The target is a MarR DNA-binding transcription regulator from Actinomycetes.

Target sequence: MNKTIADHPEEFRYLILALQRQGNRQLNNLFAQLDLTNSQAEAIEVIGAYGPMSTREVGDYLVCESGSPSRLLTTLASKGLTITSQSTTDKRATLHALTPAGREMVAAITNLKKNFDDSIGDALTHALSAHPEDILTQLTCLLTDPSLSAAMKKRYPHLFDKL

Starting minibinder: NLWKKLRELFGSPEKAIKGTVIFFMAYKALLQGDPEYKKIIEEAAKENPEAAKEMLEWLEKNR

Predicted structure:
């Protein structure tokens, strides 16, 4: 049992926060090519996999969006990627589904992010091999954003000693 | 679907993604009522006329 991470809960918590912010920055930059934010890309994928679905149901699936999905979904409809209809089982509920263009956008999102996802897999493989059983160093290896790395190094310089 | 056709016509996923970006720029222009939406595809995909044809046919079918 590895107990090193349990002795450093603050470092772990800030590493998770920094890695989340890094991933969101990277995915927003990546999806800007498709005129999408990361949250918009997530919503399109969720609706494609599980739709038709209500606004509330979309919100229950979303990880990358912290606010109400209503504005996000209105934007997707205005881009012609989703369409709304009235639920047959709950006439007060609005259902969201992909348009034909939305289905093509799912394919584009999947292919655009494949190299990004493969890069994370390669970085994880290296970190696990280079730093066996040192979870904090493994996580620190994944942090490559210059400003987030600098902020973490100022606060927790020892995380970077083995890099 | 259009992605599969573009992937085949461009011969690589990287080039097919560039084609898909062009396609969605033209689709956005079409939704905004821009009469020049076809020119976006024709100029950006001029070196692959079969892919441009597929994109334009898709837009006409789904307008």
């Amino acid at each position: 049992m590895n107990k090193t991470i349990a002795d450093h809960p603050e470092e772990f918590r800030y590493l998770i926060l920094a890695l989340q912010r890094q991933g969101n920055r990277q995915l927003n930059n990546l999806f800007a090519q498709l005129d999408l934010t990361n949250s918009q890309a997530e919503a399109i994928e969720v609706i494609g996999a599980y739709g038709p679905m209500s606004t509330r149901e979309v919100g229950d699936y979303l990880v990358c969006e912290s606010g109400s999905p209503s504005r996000l979904l209105t934007t997707l409809a205005s881009k012609g990627l989703t369409i709304t209809s009235q639920s047959t089982t709950d006439k007060r509920a609005t259902l969201h589904a992909l348009t034909p263009a939305g289905r093509e956008m799912v394919a584009a999102i999947t292919n655009l992010k494949k190299n990004f996802d493969d890069s994370i897999g390669d970085a994880l493989t290296h970190a696990l091999s280079a730093h066996p059983e040192d979870i904090l160093t493994q996580l620190t290896c994944l942090l490559t954003d210059p400003s987030l790395s600098a902020a973490m190094k100022k606060r927790y310089p020892h995380l970077f000693d083995k890099l | 679907n259009l992605w599969k056709k573009l992937r085949e016509l461009f011969g690589s996923p990287e080039k097919a993604i560039k084609g898909t970006v062009i396609f969605f720029m033209a689709y956005k222009a079409l939704l905004q009522g821009d009469p020049e939406y076809k020119k976006i595809i024709e100029e950006a995909a001029k070196e692959n006329p079969e892919a441009a044809k597929e994109m334009l046919e898709w837009l006409e079918k789904n307008r």

All structures and binding effects here are model predictions, and experiments might show something different.

The first variant makes the replacement F24Y in helix 2 of the binder. The starting design has no reliable placement on the target, so F24 has no contacts to cite. Under F24Y, interaction with the target is predicted to be disfavoured. The variant cannot be placed either, leaving the cause unclear. The parent sequence, meaning the best design so far, stays as it is.

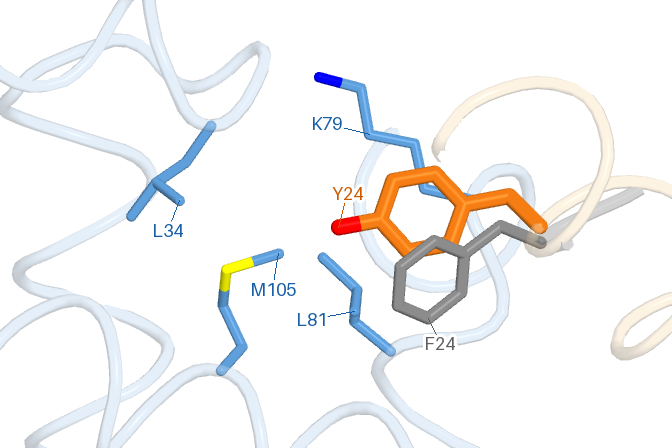
F24Y, with the parent laid onto the variant's pose: the old side chain is gray, the new one orange, and target L34, K79, L81 and M105 blue. Throughout, dashed lines are the polar contacts of just the one model drawn; some don't hold up in repeat predictions, and the text doesn't count them.

L31R exchanges a helix 2 leucine, whose partners are unknown, for a charged arginine. Predicted affinity goes down. No dependable contacts emerge to explain this, and L31 stays.

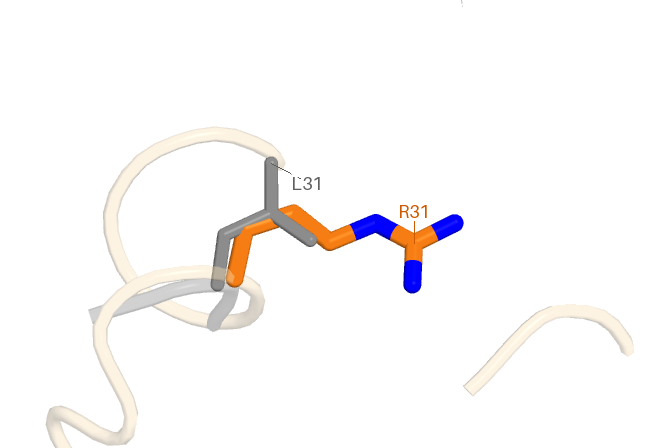
L31R, with the parent laid onto the variant's pose and no target residue near enough to draw.

L2A shortens a helix 1 leucine that also lacks assigned contacts. Swapped into the parent sequence, it impairs modelled binding. The binding geometry remains uncertain, so we cannot tell what the leucine contributes, but it is retained.

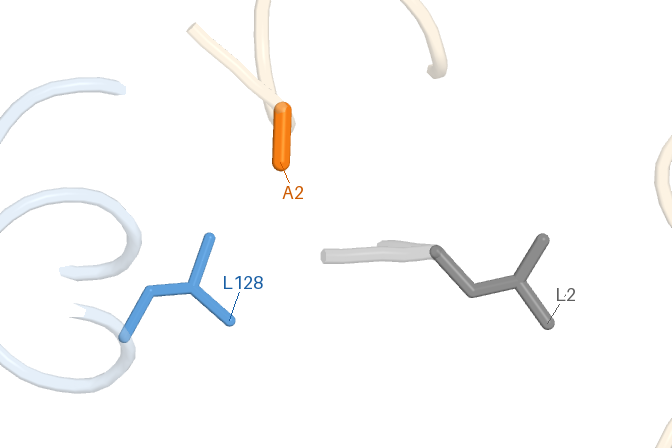
L2A and target L128, with the parent laid onto the variant's pose.

V21G removes a helix 2 side chain with no established partner. It seems to leave predicted affinity about intact. Glycine usually destabilizes a helix, but with neither design firmly placed, the tie says little. The parent keeps V21.

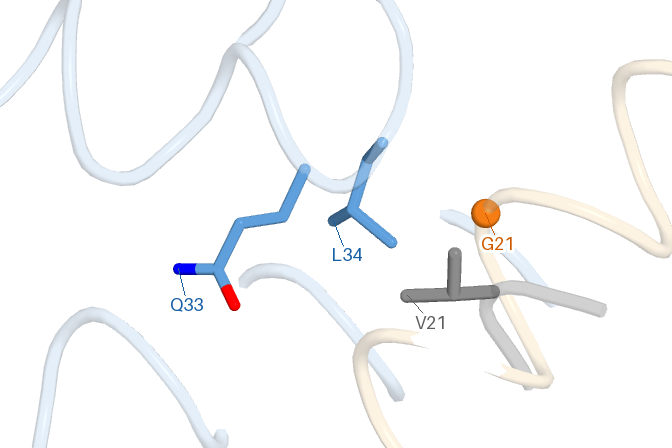
V21G beside target Q33 and L34.

Y27R replaces a helix 2 tyrosine, again without known contacts, with flexible, charged arginine. The model estimates diminished binding. There is no trustworthy interface to interpret, and the replacement is dropped.

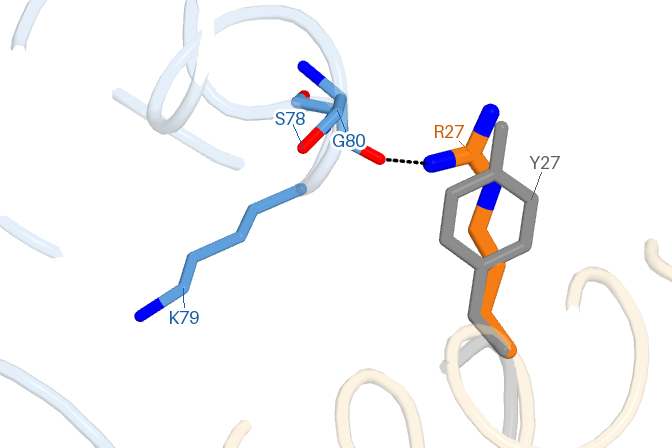
Y27R near target S78, K79 and G80, with the parent laid onto the variant's pose.

W3F puts a smaller aromatic ring in helix 1, where the tryptophan's partners are undefined. The prediction is an improvement on the parent sequence. The binder now has a credible position: the backbone of F3 hydrogen-bonds to target E104, and the residue rests against target A107, A108 and N111. Alanines leave a shallow nonpolar patch on a helix, which phenylalanine may fit more easily than bulky tryptophan. W3F is carried forward.

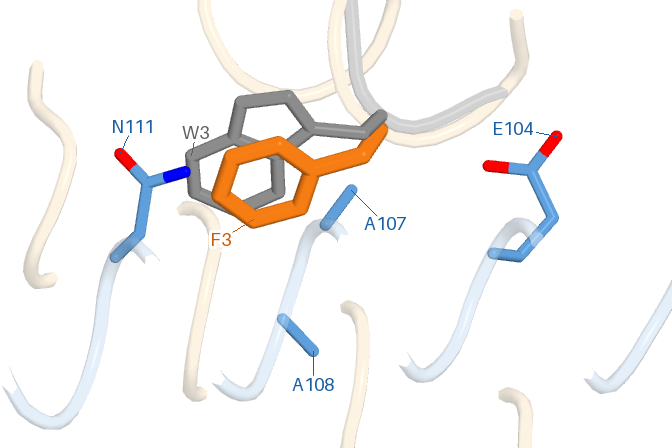
W3F with target E104, A107, A108 and N111.

Y27R is next made in this new parent, where binder Y27 hydrogen-bonds to the backbone of target G80 and lies against both G80 and A101. Interaction is predicted to be strongly disfavoured, and the binder loses its defined position. In this background, the tyrosine may be needed to brace the binder between a target loop and helix. Y27 stays.

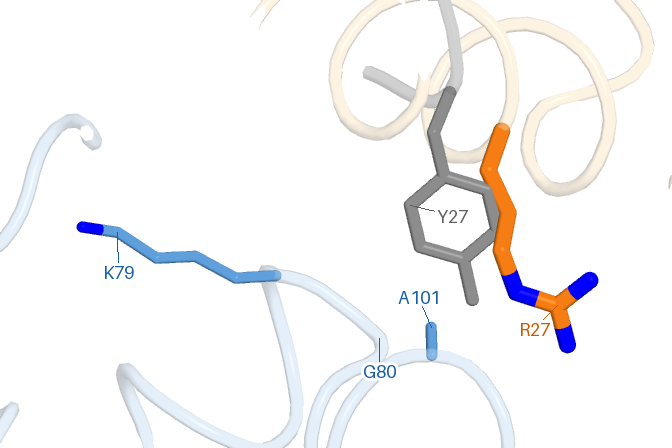
Y27R with target K79, G80 and A101.

I17L moves the branch point of a helix 2 side chain that touches target A108 and L112. Computed affinity is essentially flat. L17 keeps only the contact with target L112, while binder L31 picks up target K79. The loss and gain may offset each other, and I17 is kept.

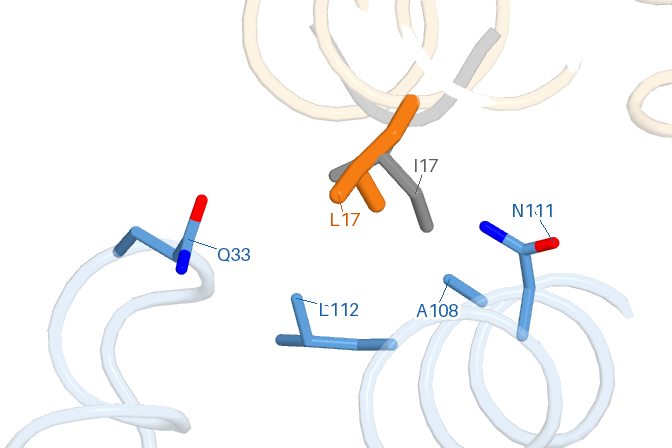
I17L among target Q33, A108, N111 and L112.

M25K changes a helix 2 methionine that makes no consistent contact with the target. In the parent sequence, it boosts predicted binding. K25 has no regular partner either, although binder V21 now meets target Q33. Lysine may suit an exposed position better, but direct contacts do not explain the gain. M25K joins the parent.

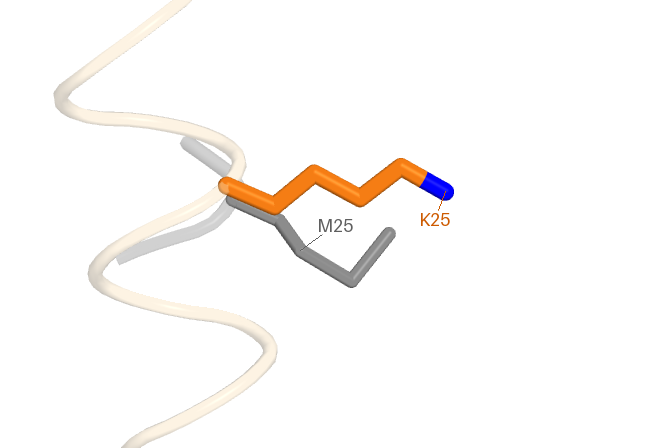
M25K, with no target residue close enough to show.

F24Y and W58F are made together. Binder F24 sits against target A101, E104 and M105, while W58, in helix 4, covers target P100, A101 and E104. The pair seems to diminish predicted affinity sharply, and no reliable binding geometry survives. Burying a hydroxyl at position 24 could be costly, as could shrinking the ring at 58, but this variant cannot separate them. Neither is kept.

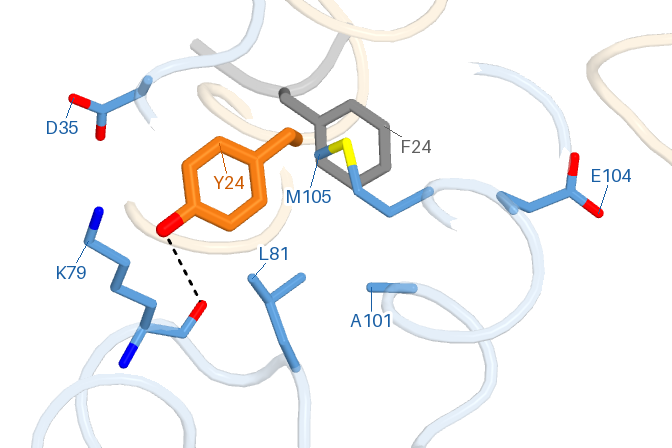
F24Y with target D35, K79, L81, A101, E104 and M105.

F24T with L31Y alters the same phenylalanine, along with a leucine that only grazes target S78, K79 and G80. The model estimates much weaker binding and can no longer place the binder with confidence. Small, polar threonine probably cannot cover the surface that the ring does, though the larger residue at 31 may share responsibility. Both replacements are discarded.

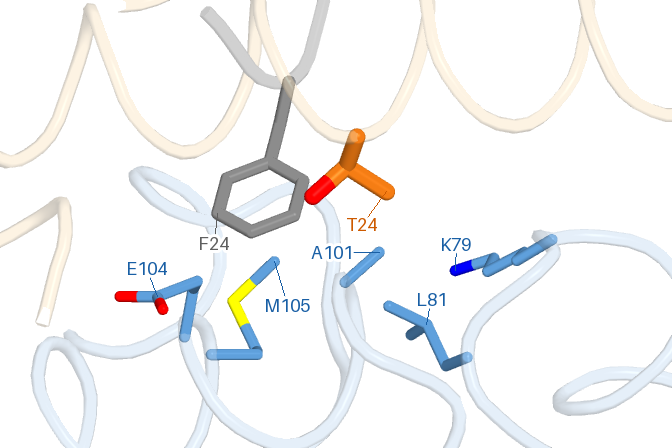
F24T with target K79, L81, A101, E104 and M105.

V21L enlarges the binder valine that touches target Q33. The computed result is a large regression from the parent sequence. L21 reaches target L34 as well as Q33, so extra contact need not mean a better fit. Perhaps the longer side chain holds helix 2 away from its preferred position, which is compatible with the earlier tolerance of glycine. V21 remains.

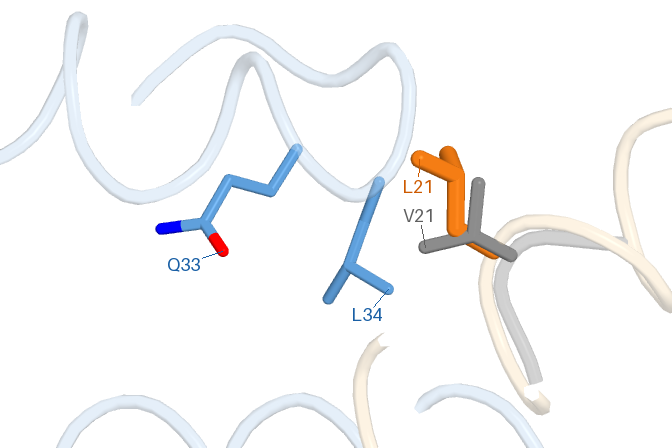
V21L against target Q33 and L34.

R7Y replaces a helix 1 arginine that just brushes target N111. Under this variant, interaction is expected to be largely unaffected. Y7 finds no lasting partner, suggesting that the position is peripheral to the interface. The parent retains R7.

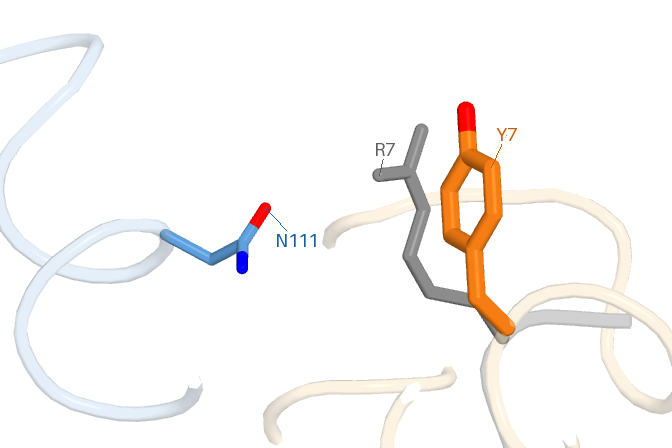
R7Y near target N111.

L31I reshapes the binder leucine that skims target S78, K79 and G80. Predicted affinity stays about level. I31 settles against target K79, but this contact at the rim apparently adds little, and the replacement is not adopted.

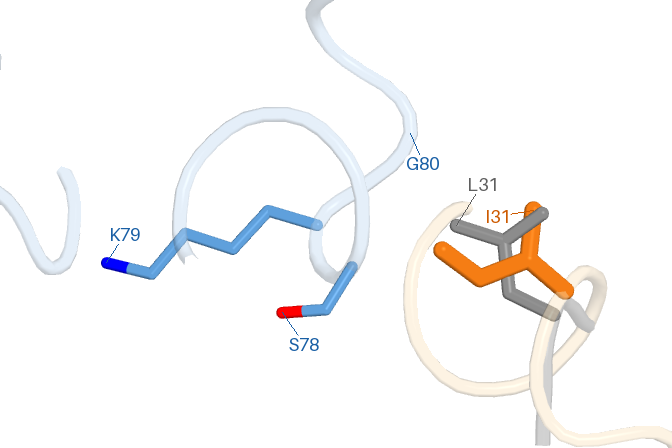
L31I beside target S78, K79 and G80.

N1M is combined with Y27R. Binder N1 makes only glancing contact with target E104, while Y27 bonds to the backbone of target G80 and leans on G80 and A101. Together, the replacements boost modelled binding. M1 lies against target E104, and R27 hydrogen-bonds to the backbones of target K79 and G80 while still touching A101. Elsewhere, binder I17 gains target N111, binder K28 gains target D35, and binder N62 gains target P100.

Arginine is well suited to donating hydrogen bonds to exposed backbone carbonyls, yet Y27R alone lowers predicted binding in both earlier backgrounds. Its value probably depends on context, supplied perhaps by M1, by the inherited K25, or by both. Neither new replacement can be credited alone, and both are carried forward.

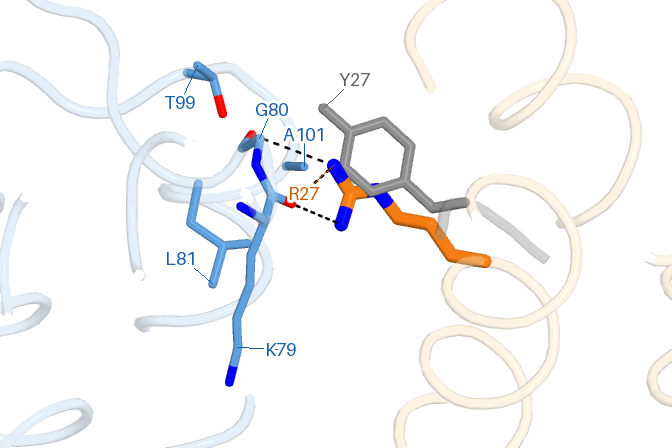
Y27R with target K79, G80, L81, T99 and A101.

T20L replaces a helix 2 threonine that contacts target A108. It seems to enhance predicted affinity. L20 spans target A107 and A108, and binder V21 gains target L112, although binder N62 loses target P100. Leucine probably covers the alanine patch better than a short, hydroxyl-bearing side chain, and it also favours helix formation. T20L enters the parent.

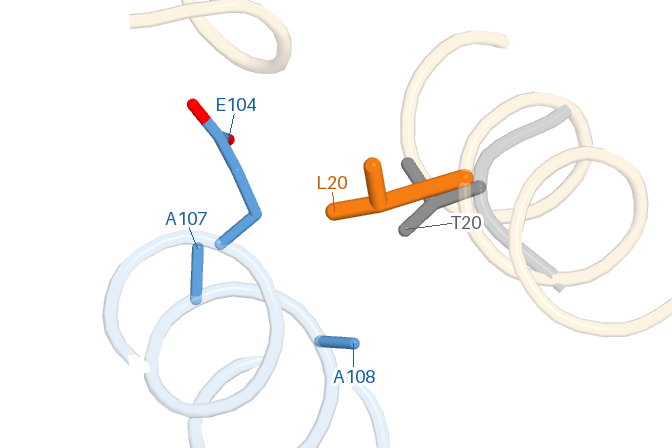
T20L with target E104, A107 and A108.

F3A is paired with K28R. Binder F3 touches target A107 and N111 and bonds through its backbone to target E104, while K28 in helix 2 forms a salt bridge with target D35. The model estimates little change in binding. A3 preserves the backbone bond but loses the ring's packing, and R28 touches target D35 without the salt bridge. Binder I17 gains target A108, and binder V21 loses target L112. The ring may be dispensable with L20 covering the alanine patch, though the paired replacements could mask each other. The parent is unchanged.

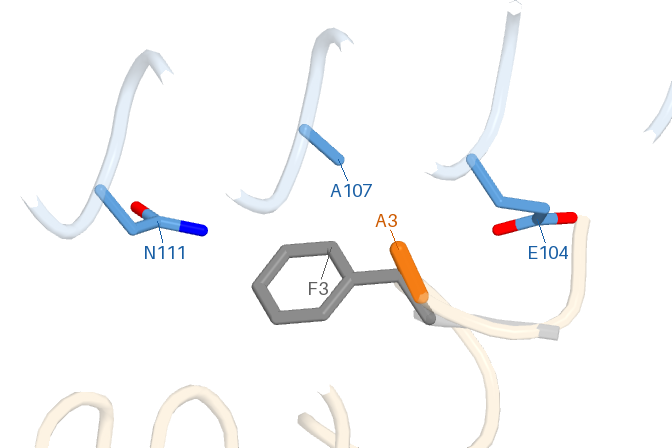
F3A with target E104, A107 and N111.

L20I changes the branching of the binder leucine lying across target A107 and A108. The prediction shows no clear change from the parent sequence. I20 touches only target A108, and binder V21 again loses target L112. Nonpolar bulk may matter more here than exact shape. L20 is kept.

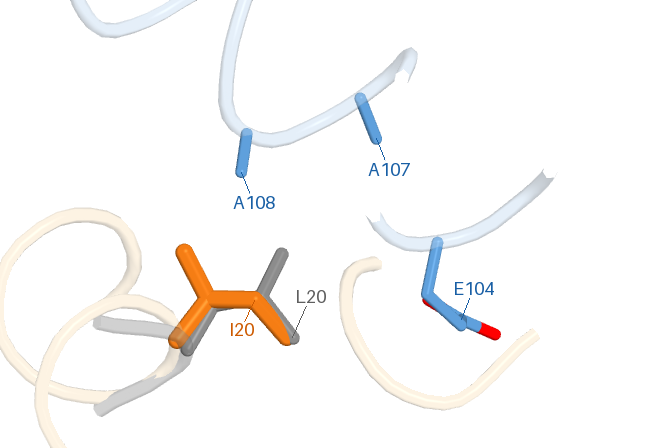
L20I with target E104, A107 and A108.

The best design of the series carries N1M, W3F, T20L, M25K and Y27R. It ranks far above the start in predicted binding, and its interface is modelled with confidence.

Final sequence: MLFKKLRELFGSPEKAIKGLVIFFKARKALLQGDPEYKKIIEEAAKENPEAAKEMLEWLEKNR

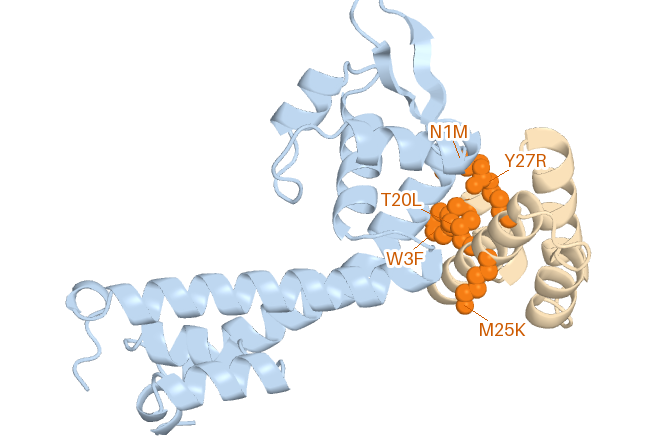
The whole final complex, with the target pale blue, the binder pale orange, and side chains that differ from the start as orange spheres.

Against this target, the predictions favour a binder whose helix 2 presents a nonpolar face. Binder I17 meets target N111 and L112, and leucine is tolerated in its place. Leucine or isoleucine at position 20 suits the target's alanine patch, and a compact valine at 21 fits beside target Q33 and L112. Binder F24 rests on target L34, E104 and M105, with W58 from helix 4 covering target P100, A101 and E104.

Polar contacts surround this face. The backbones of binder residues 2 and 3 bond to target E104, which M1 also touches, and binder K28 pairs with target D35. Position 27 appears to need a hydrogen-bond donor for the backbone around target G80: tyrosine serves, while arginine is favoured only in the background containing M1 and K25. Lysine is preferred to methionine at 25, despite making no steady contact.

The predictions argue against tryptophan at binder position 3, leucine at 21 and tyrosine at 24, and against the pairs F24Y with W58F and F24T with L31Y. Alanine at 2 and arginine at 31 are also disfavoured, though only on the evidence of a binder with no settled position on the target.